# Reading the interface between a minibinder and a fungal cupin

The target is a cupin type-2 domain-containing protein from the fungal family Nectriaceae.

Target sequence: MLSEATPLPPVNRYITTHDTNGKAIWDTSLPVEVPSQRSGGFTMHTSYVNTQSSPDHNDDADLESYRENLVESDVAPVSGSVLRVVDFWPGFPAVLHRTASVDYGIVLDGEVECILDDGASRTFKRGDIVIQRGTIHAWKNTSKEVARICFTLLPTPSIKIQGKELEVHHLSDFGRLAEEYTV

Starting minibinder, 93 residues: GLAEIVEKQLDKLSKKEQNELKNIQIEYMKDYEIEDLPEMVEENAEEIMKKPAVKKVYDMVEKDAGRPLDEEEVLTVLRIILMMYWAKLVAQI

Structure prediction before any mutation:
């Protein structure tokens, strides 16, 4: 059963564009309220995706590319940049993983713990900035309130240490956890 | 074991099929914590198995196993599928 903590308000997104005369205007082609996907103790608000590292604003090509890829934005690897707002509900478990990205995380509400290797951890509160440079990490919420973090993710090459590529998080680790429930 | 077999078959799915599995995971887990997933699957196994993408993966896993799966193995496959797609979302941050 889900936590009884109070949900945070919806995430609203405002996008600018140009009219045919080059005047700056507000886009109306996408909804202001970002769709949310709550599952298993967290809520994902994928707020914007660029499919290229240098977005092309001409003819709204970048905006069109985002609209065409909305359905698949949460399952595909980051190819340009991704803006996500994530709510971590109380009791969200620490799940160690690695992404091939540099991540800028800004705590918007509540507090959250980020755990690295060997239990090295820090707790962050509203206004704190976390810069993750492809490190293994887990987010954990041990408070009684929902925590909200805004993430911007930019893809990076995989990391090599002493010529050996560091492992990107793999689904098999979580499959092994599910397998334990059958014995 | 089964987790590795399931993961192999999931890698063969189209983006549309993977997105369908993601949406099924969200549908069934929106009111649950992740620790409730095993019981939730047990209570909803028949409905979950009727989803086309789930049935496709299950059939691929059964074929790879070369024998029918028993009741507990069926539940294990469903739990692995849903757990892996939950983890896929977590791995985005």

The site on the target includes strand residues such as F42, M44, V86 and F88, loops around G40 and F92, and a helix bearing F174, L177, A178 and Y181. All structures and outcomes here are computed predictions, with no measured affinities behind them. Each mutant is built from and compared with the parent, the best design up to that point. Mutations are always in the binder.

## 1. N19M and V90S

Binder N19, in helix 2, only grazes target V71 and E72. Binder V90, in helix 5, sits against target F42, F92 and V95, and its backbone hydrogen-bonds to target H97.

The mutant ranks far lower and is dropped. It cannot be placed reliably on the target. A small hydroxyl group is a poor substitute for valine among nonpolar neighbors, so V90S is the likelier cause, though N19M may contribute.

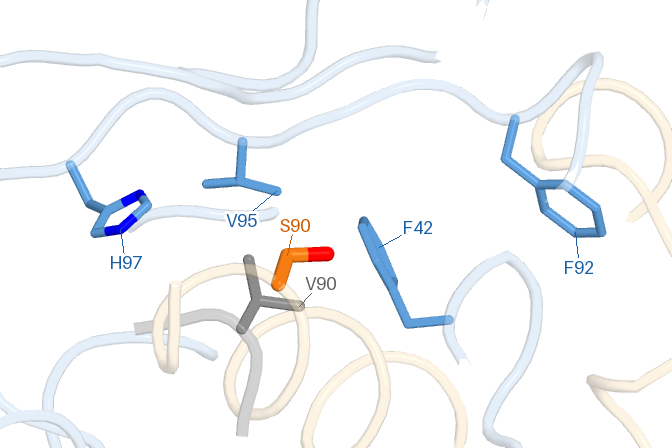
V90S beside target F42, F92, V95 and H97, with the old side chain gray, the new one orange and target residues blue. Only one of the repeated predictions is pictured each time, with dashes for its possible hydrogen bonds; the text counts only contacts that most of the models share.

## 2. E7F and I26S

In helix 1, binder E7 touches target L171 and S172, hydrogen-bonding to the latter's backbone. Binder I26, in helix 2, rests on target Q37.

The pair is a large predicted loss, and the parent stays. No dependable binding geometry emerges, so the contacts cannot show whether the added ring or the lost isoleucine matters more.

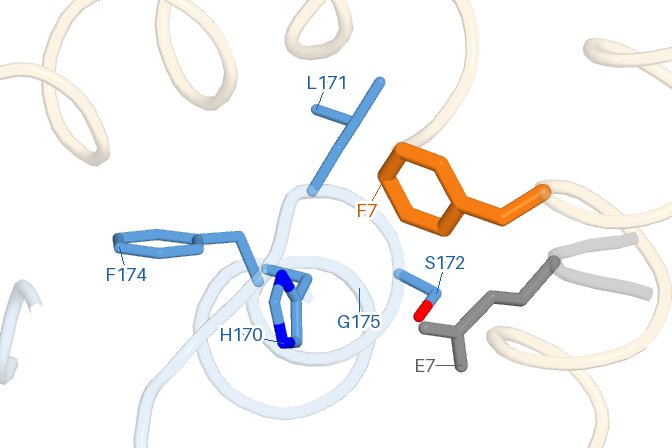
E7F near target L171, S172, F174 and G175.

## 3. L2H, E7T and W86M

The backbone of binder L2, in helix 1, hydrogen-bonds to target E179, while binder E7 meets target L171 and S172. In helix 5, binder W86 lies against target F42, F92 and V95 and hydrogen-bonds to the backbone of target S39 and G40.

This mutant badly underperforms in silico and is discarded. Its placement is uncertain. Methionine has neither tryptophan's broad ring nor its NH donor, a plausible explanation, although the three mutations are not separated.

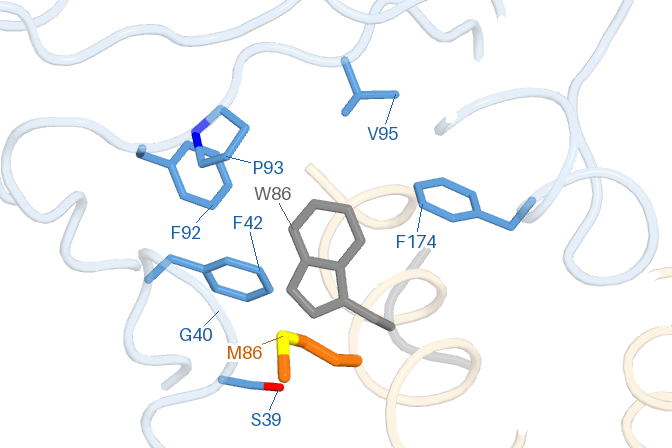
W86M among target S39, G40, F42, F92 and V95.

## 4. M83L

Binder M83, in helix 5, leans on A178 and Y181 of the target helix.

The mutant is predicted to bind better and becomes the parent. Leucine keeps those partners and adds target F174 and L177. Nearby, binder I80 reaches target F174 and binder R79 hydrogen-bonds to the backbone of target T182, although binder E7 releases target S172. A branched, less flexible side chain probably fits this nonpolar helix face more snugly.

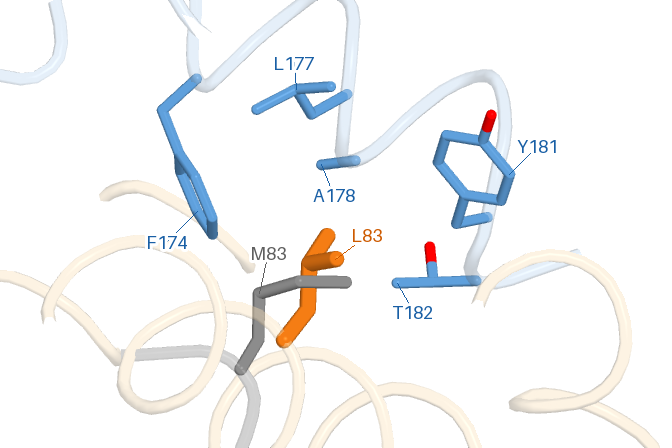
M83L facing target F174, L177, A178 and Y181.

## 5. Q92H

At the end of helix 5, binder Q92 hydrogen-bonds to the backbone of target D74, while its own backbone bonds to target R84.

Histidine ranks lower, so glutamine stays. The bond to target R84 survives, but the one to D74 disappears. The rigid imidazole presumably cannot put a donor where glutamine's flexible amide does.

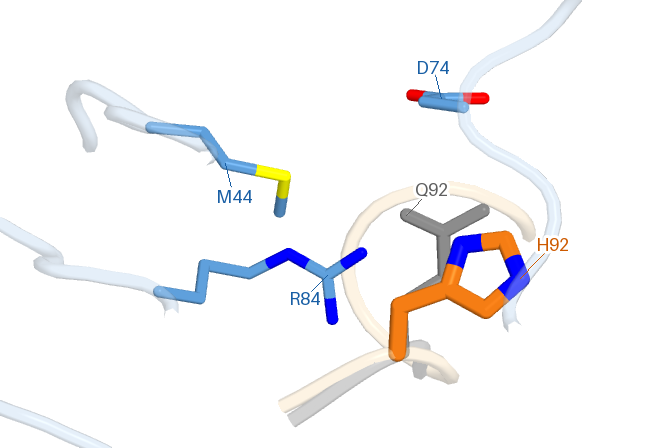
Q92H with target M44, D74 and R84.

## 6. E33A and I80L

Binder E33, in a loop, hydrogen-bonds to the backbone of target S3. Binder I80, in helix 5, contacts target F174 and T182.

Together the mutations give a predicted gain, and both are carried forward. Binder L80 adds target A178, while binder A33 only skims the surface. Binder K30 now contacts target R38, and binder D31 forms a salt bridge with it. Closer helix packing, a resettled loop or both could be responsible.

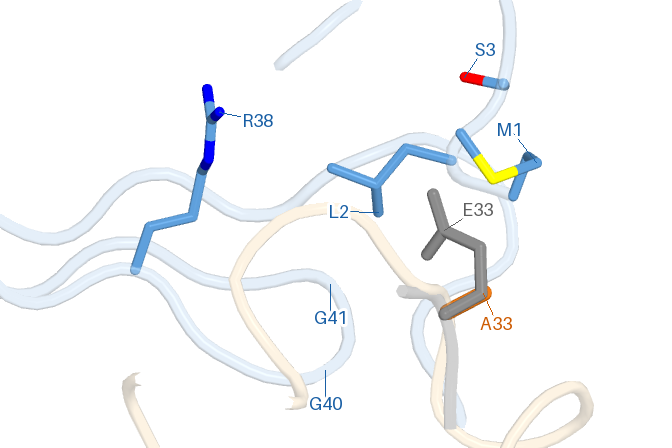
E33A near target M1, L2, S3, R38 and G40.

## 7. D36V, T76Y and R79V

Binder D36, in helix 3, hydrogen-bonds to the backbone of target M1. In helix 5, binder T76 brushes target T182, while binder R79 lies against that residue and bonds to its backbone.

The combination is predicted to be severely damaging and is rejected. Binder Y76 contacts target T182, but neither valine keeps the old hydrogen bond, and binder Y32 loses its backbone pairing with target G40 and G41. Losing these polar links probably outweighs the added packing.

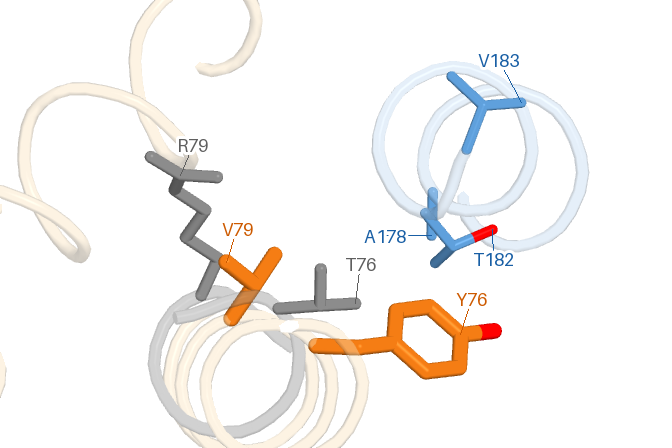
R79V and T76Y beside target A178, T182 and V183.

## 8. T76Y

Binder T76, with its light contact to target T182, now changes alone.

The mutant ranks about level with the parent and is not adopted. Tyrosine settles against target T182, while binder L83 trades target Y181 for T182. Since T76Y is tolerated by itself, the previous loss more likely comes from D36V, R79V or both.

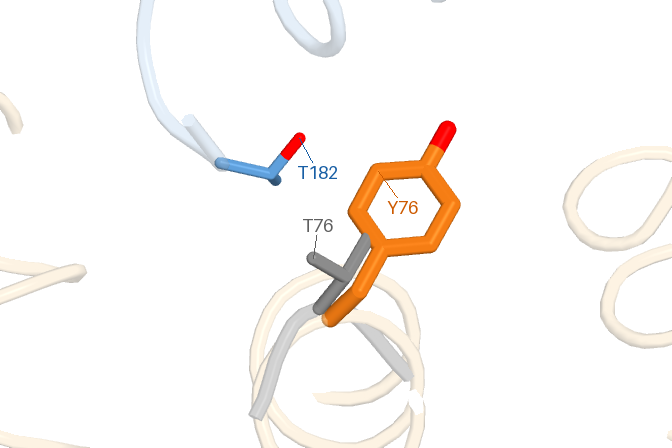
T76Y next to target T182.

## 9. R79W and I93N

Binder R79 hydrogen-bonds to the backbone of target T182. I93, the binder's terminal residue, nestles among target V86, F88 and F151, with its backbone bonded to target H137 and W139.

Predicted binding is far worse, and the parent stands. The mutant finds no convincing position on the target. Burying a polar amide in a hydrophobic pocket is probably costly, though replacing the arginine may also hurt.

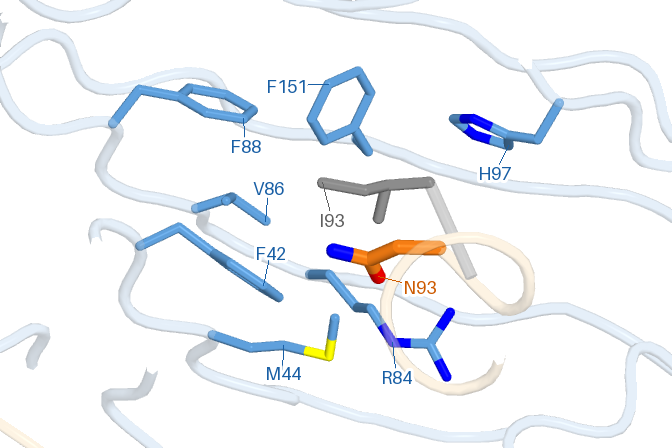
I93N, laid onto the parent's pose, among target F42, M44, V86, F88 and F151.

## 10. V90W

Binder V90 occupies the space bordered by target F42, F92 and V95.

Tryptophan here ranks far lower and is not kept. The modelled complex is unreliable, but with a single mutation the responsible position is clear. The bulky indole probably overfills a space suited to valine: being hydrophobic is not enough if the size does not match.

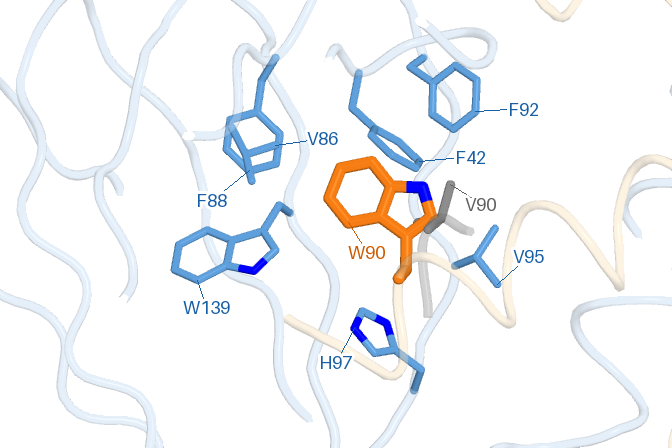
V90W amid target F42, F92, V95, H97 and W139.

## 11. E7R and A87L

In this parent, binder E7 touches target F174, and binder A87, in helix 5, just reaches target L177.

The pair is predicted to be tolerated, with no clear advantage, so the parent remains. Arginine keeps the contact with target F174, and leucine engages target F174 and L177. Meanwhile, binder L89 loses target M44 and binder A91 loses target H97, so gains and losses may cancel.

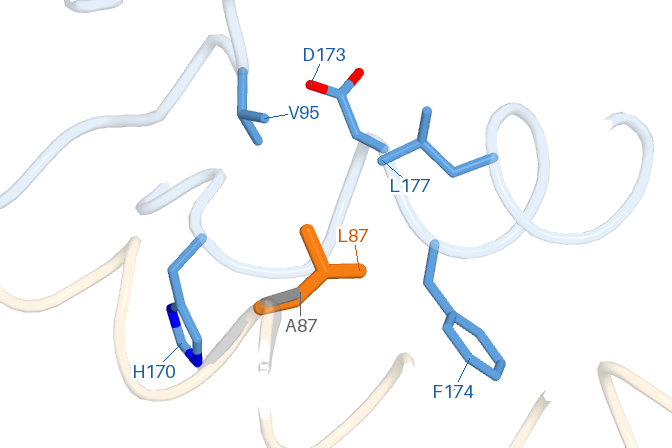
A87L near target V95, H170, F174 and L177.

## 12. D31K, L89M and I93F

Binder D31, in a loop, makes a salt bridge to target R38 and pairs backbones with target L2. Binder L89, in helix 5, touches target F42 and M44, and binder I93 sits among target V86, F88 and F151.

This mutant outperforms the parent in silico and replaces it. Phenylalanine keeps the isoleucine's contacts and adds target F42 and M44, while methionine extends to target Q37. Lysine gives up the salt bridge but retains the backbone pairing. Fuller occupation of the pocket is a reasonable explanation, though no single mutation can be credited.

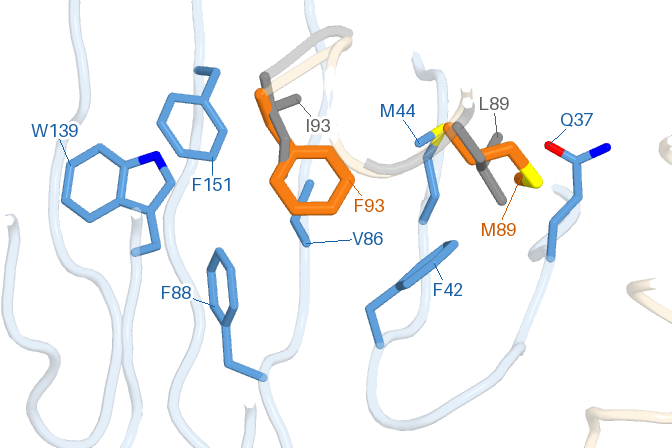
I93F and L89M with target Q37, F42, M44, V86, F88 and F151.

## 13. I34D, R79F and M84E

Binder I34, in helix 3, contacts target P93 and Y181. In helix 5, binder R79 bonds to target T182, and binder M84 covers target L171 and F174.

The result is a heavy predicted loss, and none of the mutations is kept. No trustworthy docked arrangement is found. Carboxylates are likely hard to accommodate against these largely nonpolar patches, and phenylalanine cannot supply arginine's hydrogen bond.

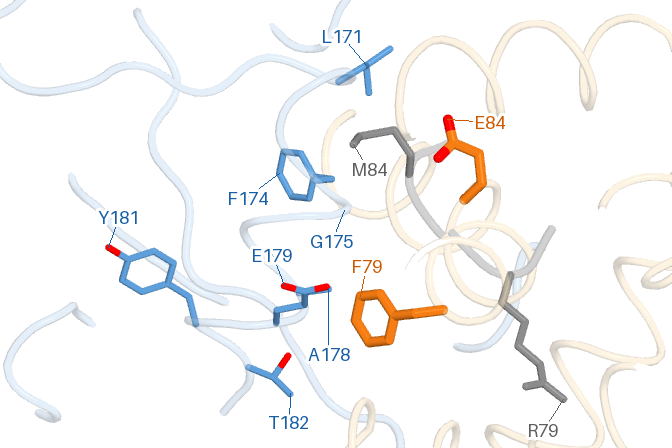
R79F and M84E along target L171, F174, A178 and T182.

## 14. Q92V

Binder Q92 hydrogen-bonds to the backbone of target D74 and lies against target V75 and R84.

Valine is predicted to bind far worse, leaving the parent in place. It touches target M44, A76 and R84 and keeps the backbone bond to R84, but like histidine it loses target D74. Binder W86 and R79 also lose their bonds to target S39 and T182, respectively. Nonpolar contact apparently cannot replace the reach and polarity of glutamine.

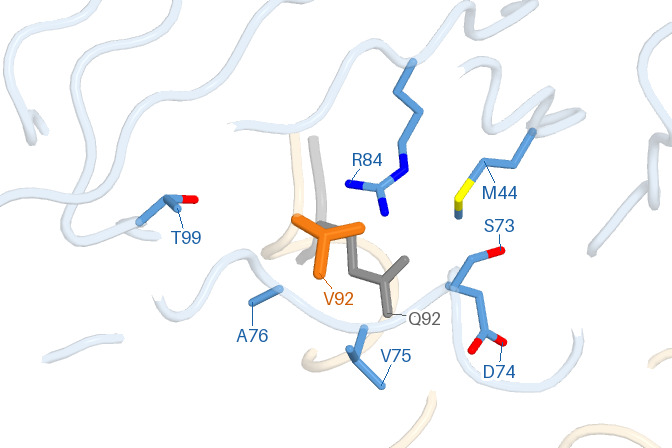
Q92V beside target M44, D74, V75, A76 and R84.

## 15. W86V

Binder W86 spans target F42, F92 and V95 while hydrogen-bonding to the backbone of target S39 and G40.

The mutant falls far below the parent in rank and is set aside. It has no well-defined binding mode. This lone mutation shows that the tryptophan matters to the predicted complex, probably because one side chain serves both a hydrophobic patch and an exposed stretch of backbone.

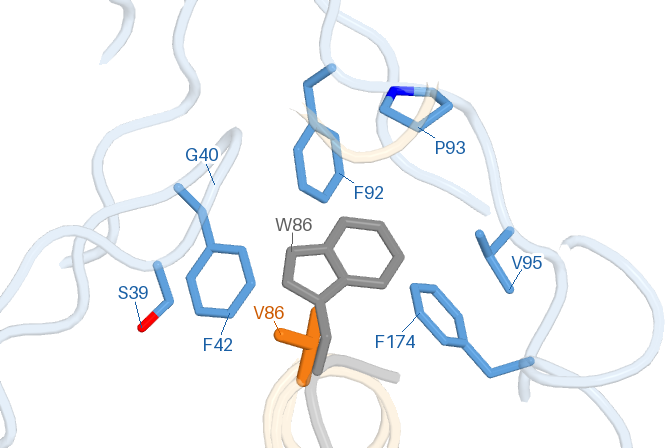
W86V facing target S39, G40, F42, F92 and V95.

## 16. M29S, W86Q and V90Y

Binder M29, in helix 2, touches target S39 and pairs backbones with target G40. Binder W86 also bonds to that stretch, and shares target F42, F92 and V95 with binder V90.

The mutant underperforms in silico by a wide margin and is dropped. The binder shifts on the target, although serine preserves the methionine's contacts. Glutamine still bonds to target S39 but leaves the hydrophobic patch, and tyrosine exchanges target F92 for F174. Removing one ring and adding another a helical turn away probably disrupts the fit.

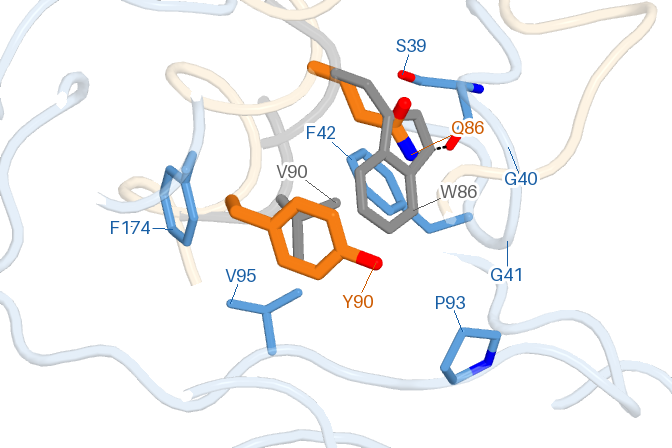
W86Q and V90Y with target S39, G40, F42, V95 and F174.

## What this target wants from a binder

The best design is mutant 12, which carries D31K, E33A, I80L, M83L, L89M and I93F. It ranks far higher than the start, and its interface is predicted with confidence.

Final sequence: GLAEIVEKQLDKLSKKEQNELKNIQIEYMKKYAIEDLPEMVEENAEEIMKKPAVKKVYDMVEKDAGRPLDEEEVLTVLRLILLMYWAKMVAQF

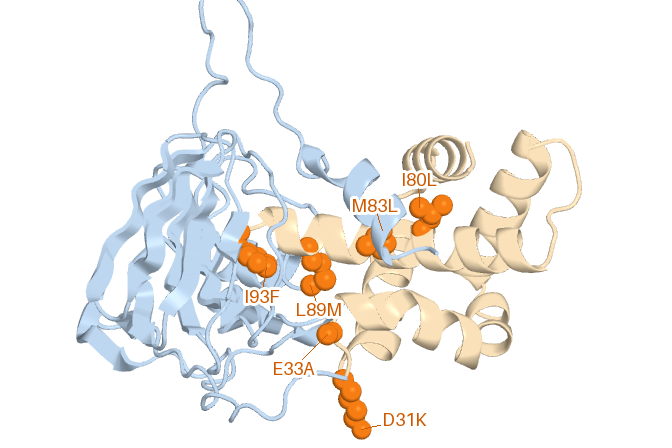
The whole final complex, with the target pale blue, the binder pale orange and side chains that differ from the start as orange spheres.

The predictions favor an interface carried by binder helix 5 and the chain's tip. Single mutations support tryptophan at 86 for packing and hydrogen bonding, compact valine at 90, glutamine at 92 to reach the backbone of target D74, and leucine at 83 against the target helix. Leucine at 80, methionine at 89 and phenylalanine at 93 are favored too, though only as parts of combinations.

Binder residues 29 to 32 add backbone hydrogen bonds, and the polar links from binder D36 and R79 appear worth keeping. Binder positions 7, 76 and 87 accept some substitutions without predicted benefit.

The predictions argue against shrinking binder W86, enlarging V90 to an aromatic ring or removing the amide of Q92. Less directly, they also disfavor polar or charged side chains at binder positions 34, 84, 90 and 93, where the target offers mostly hydrophobic partners.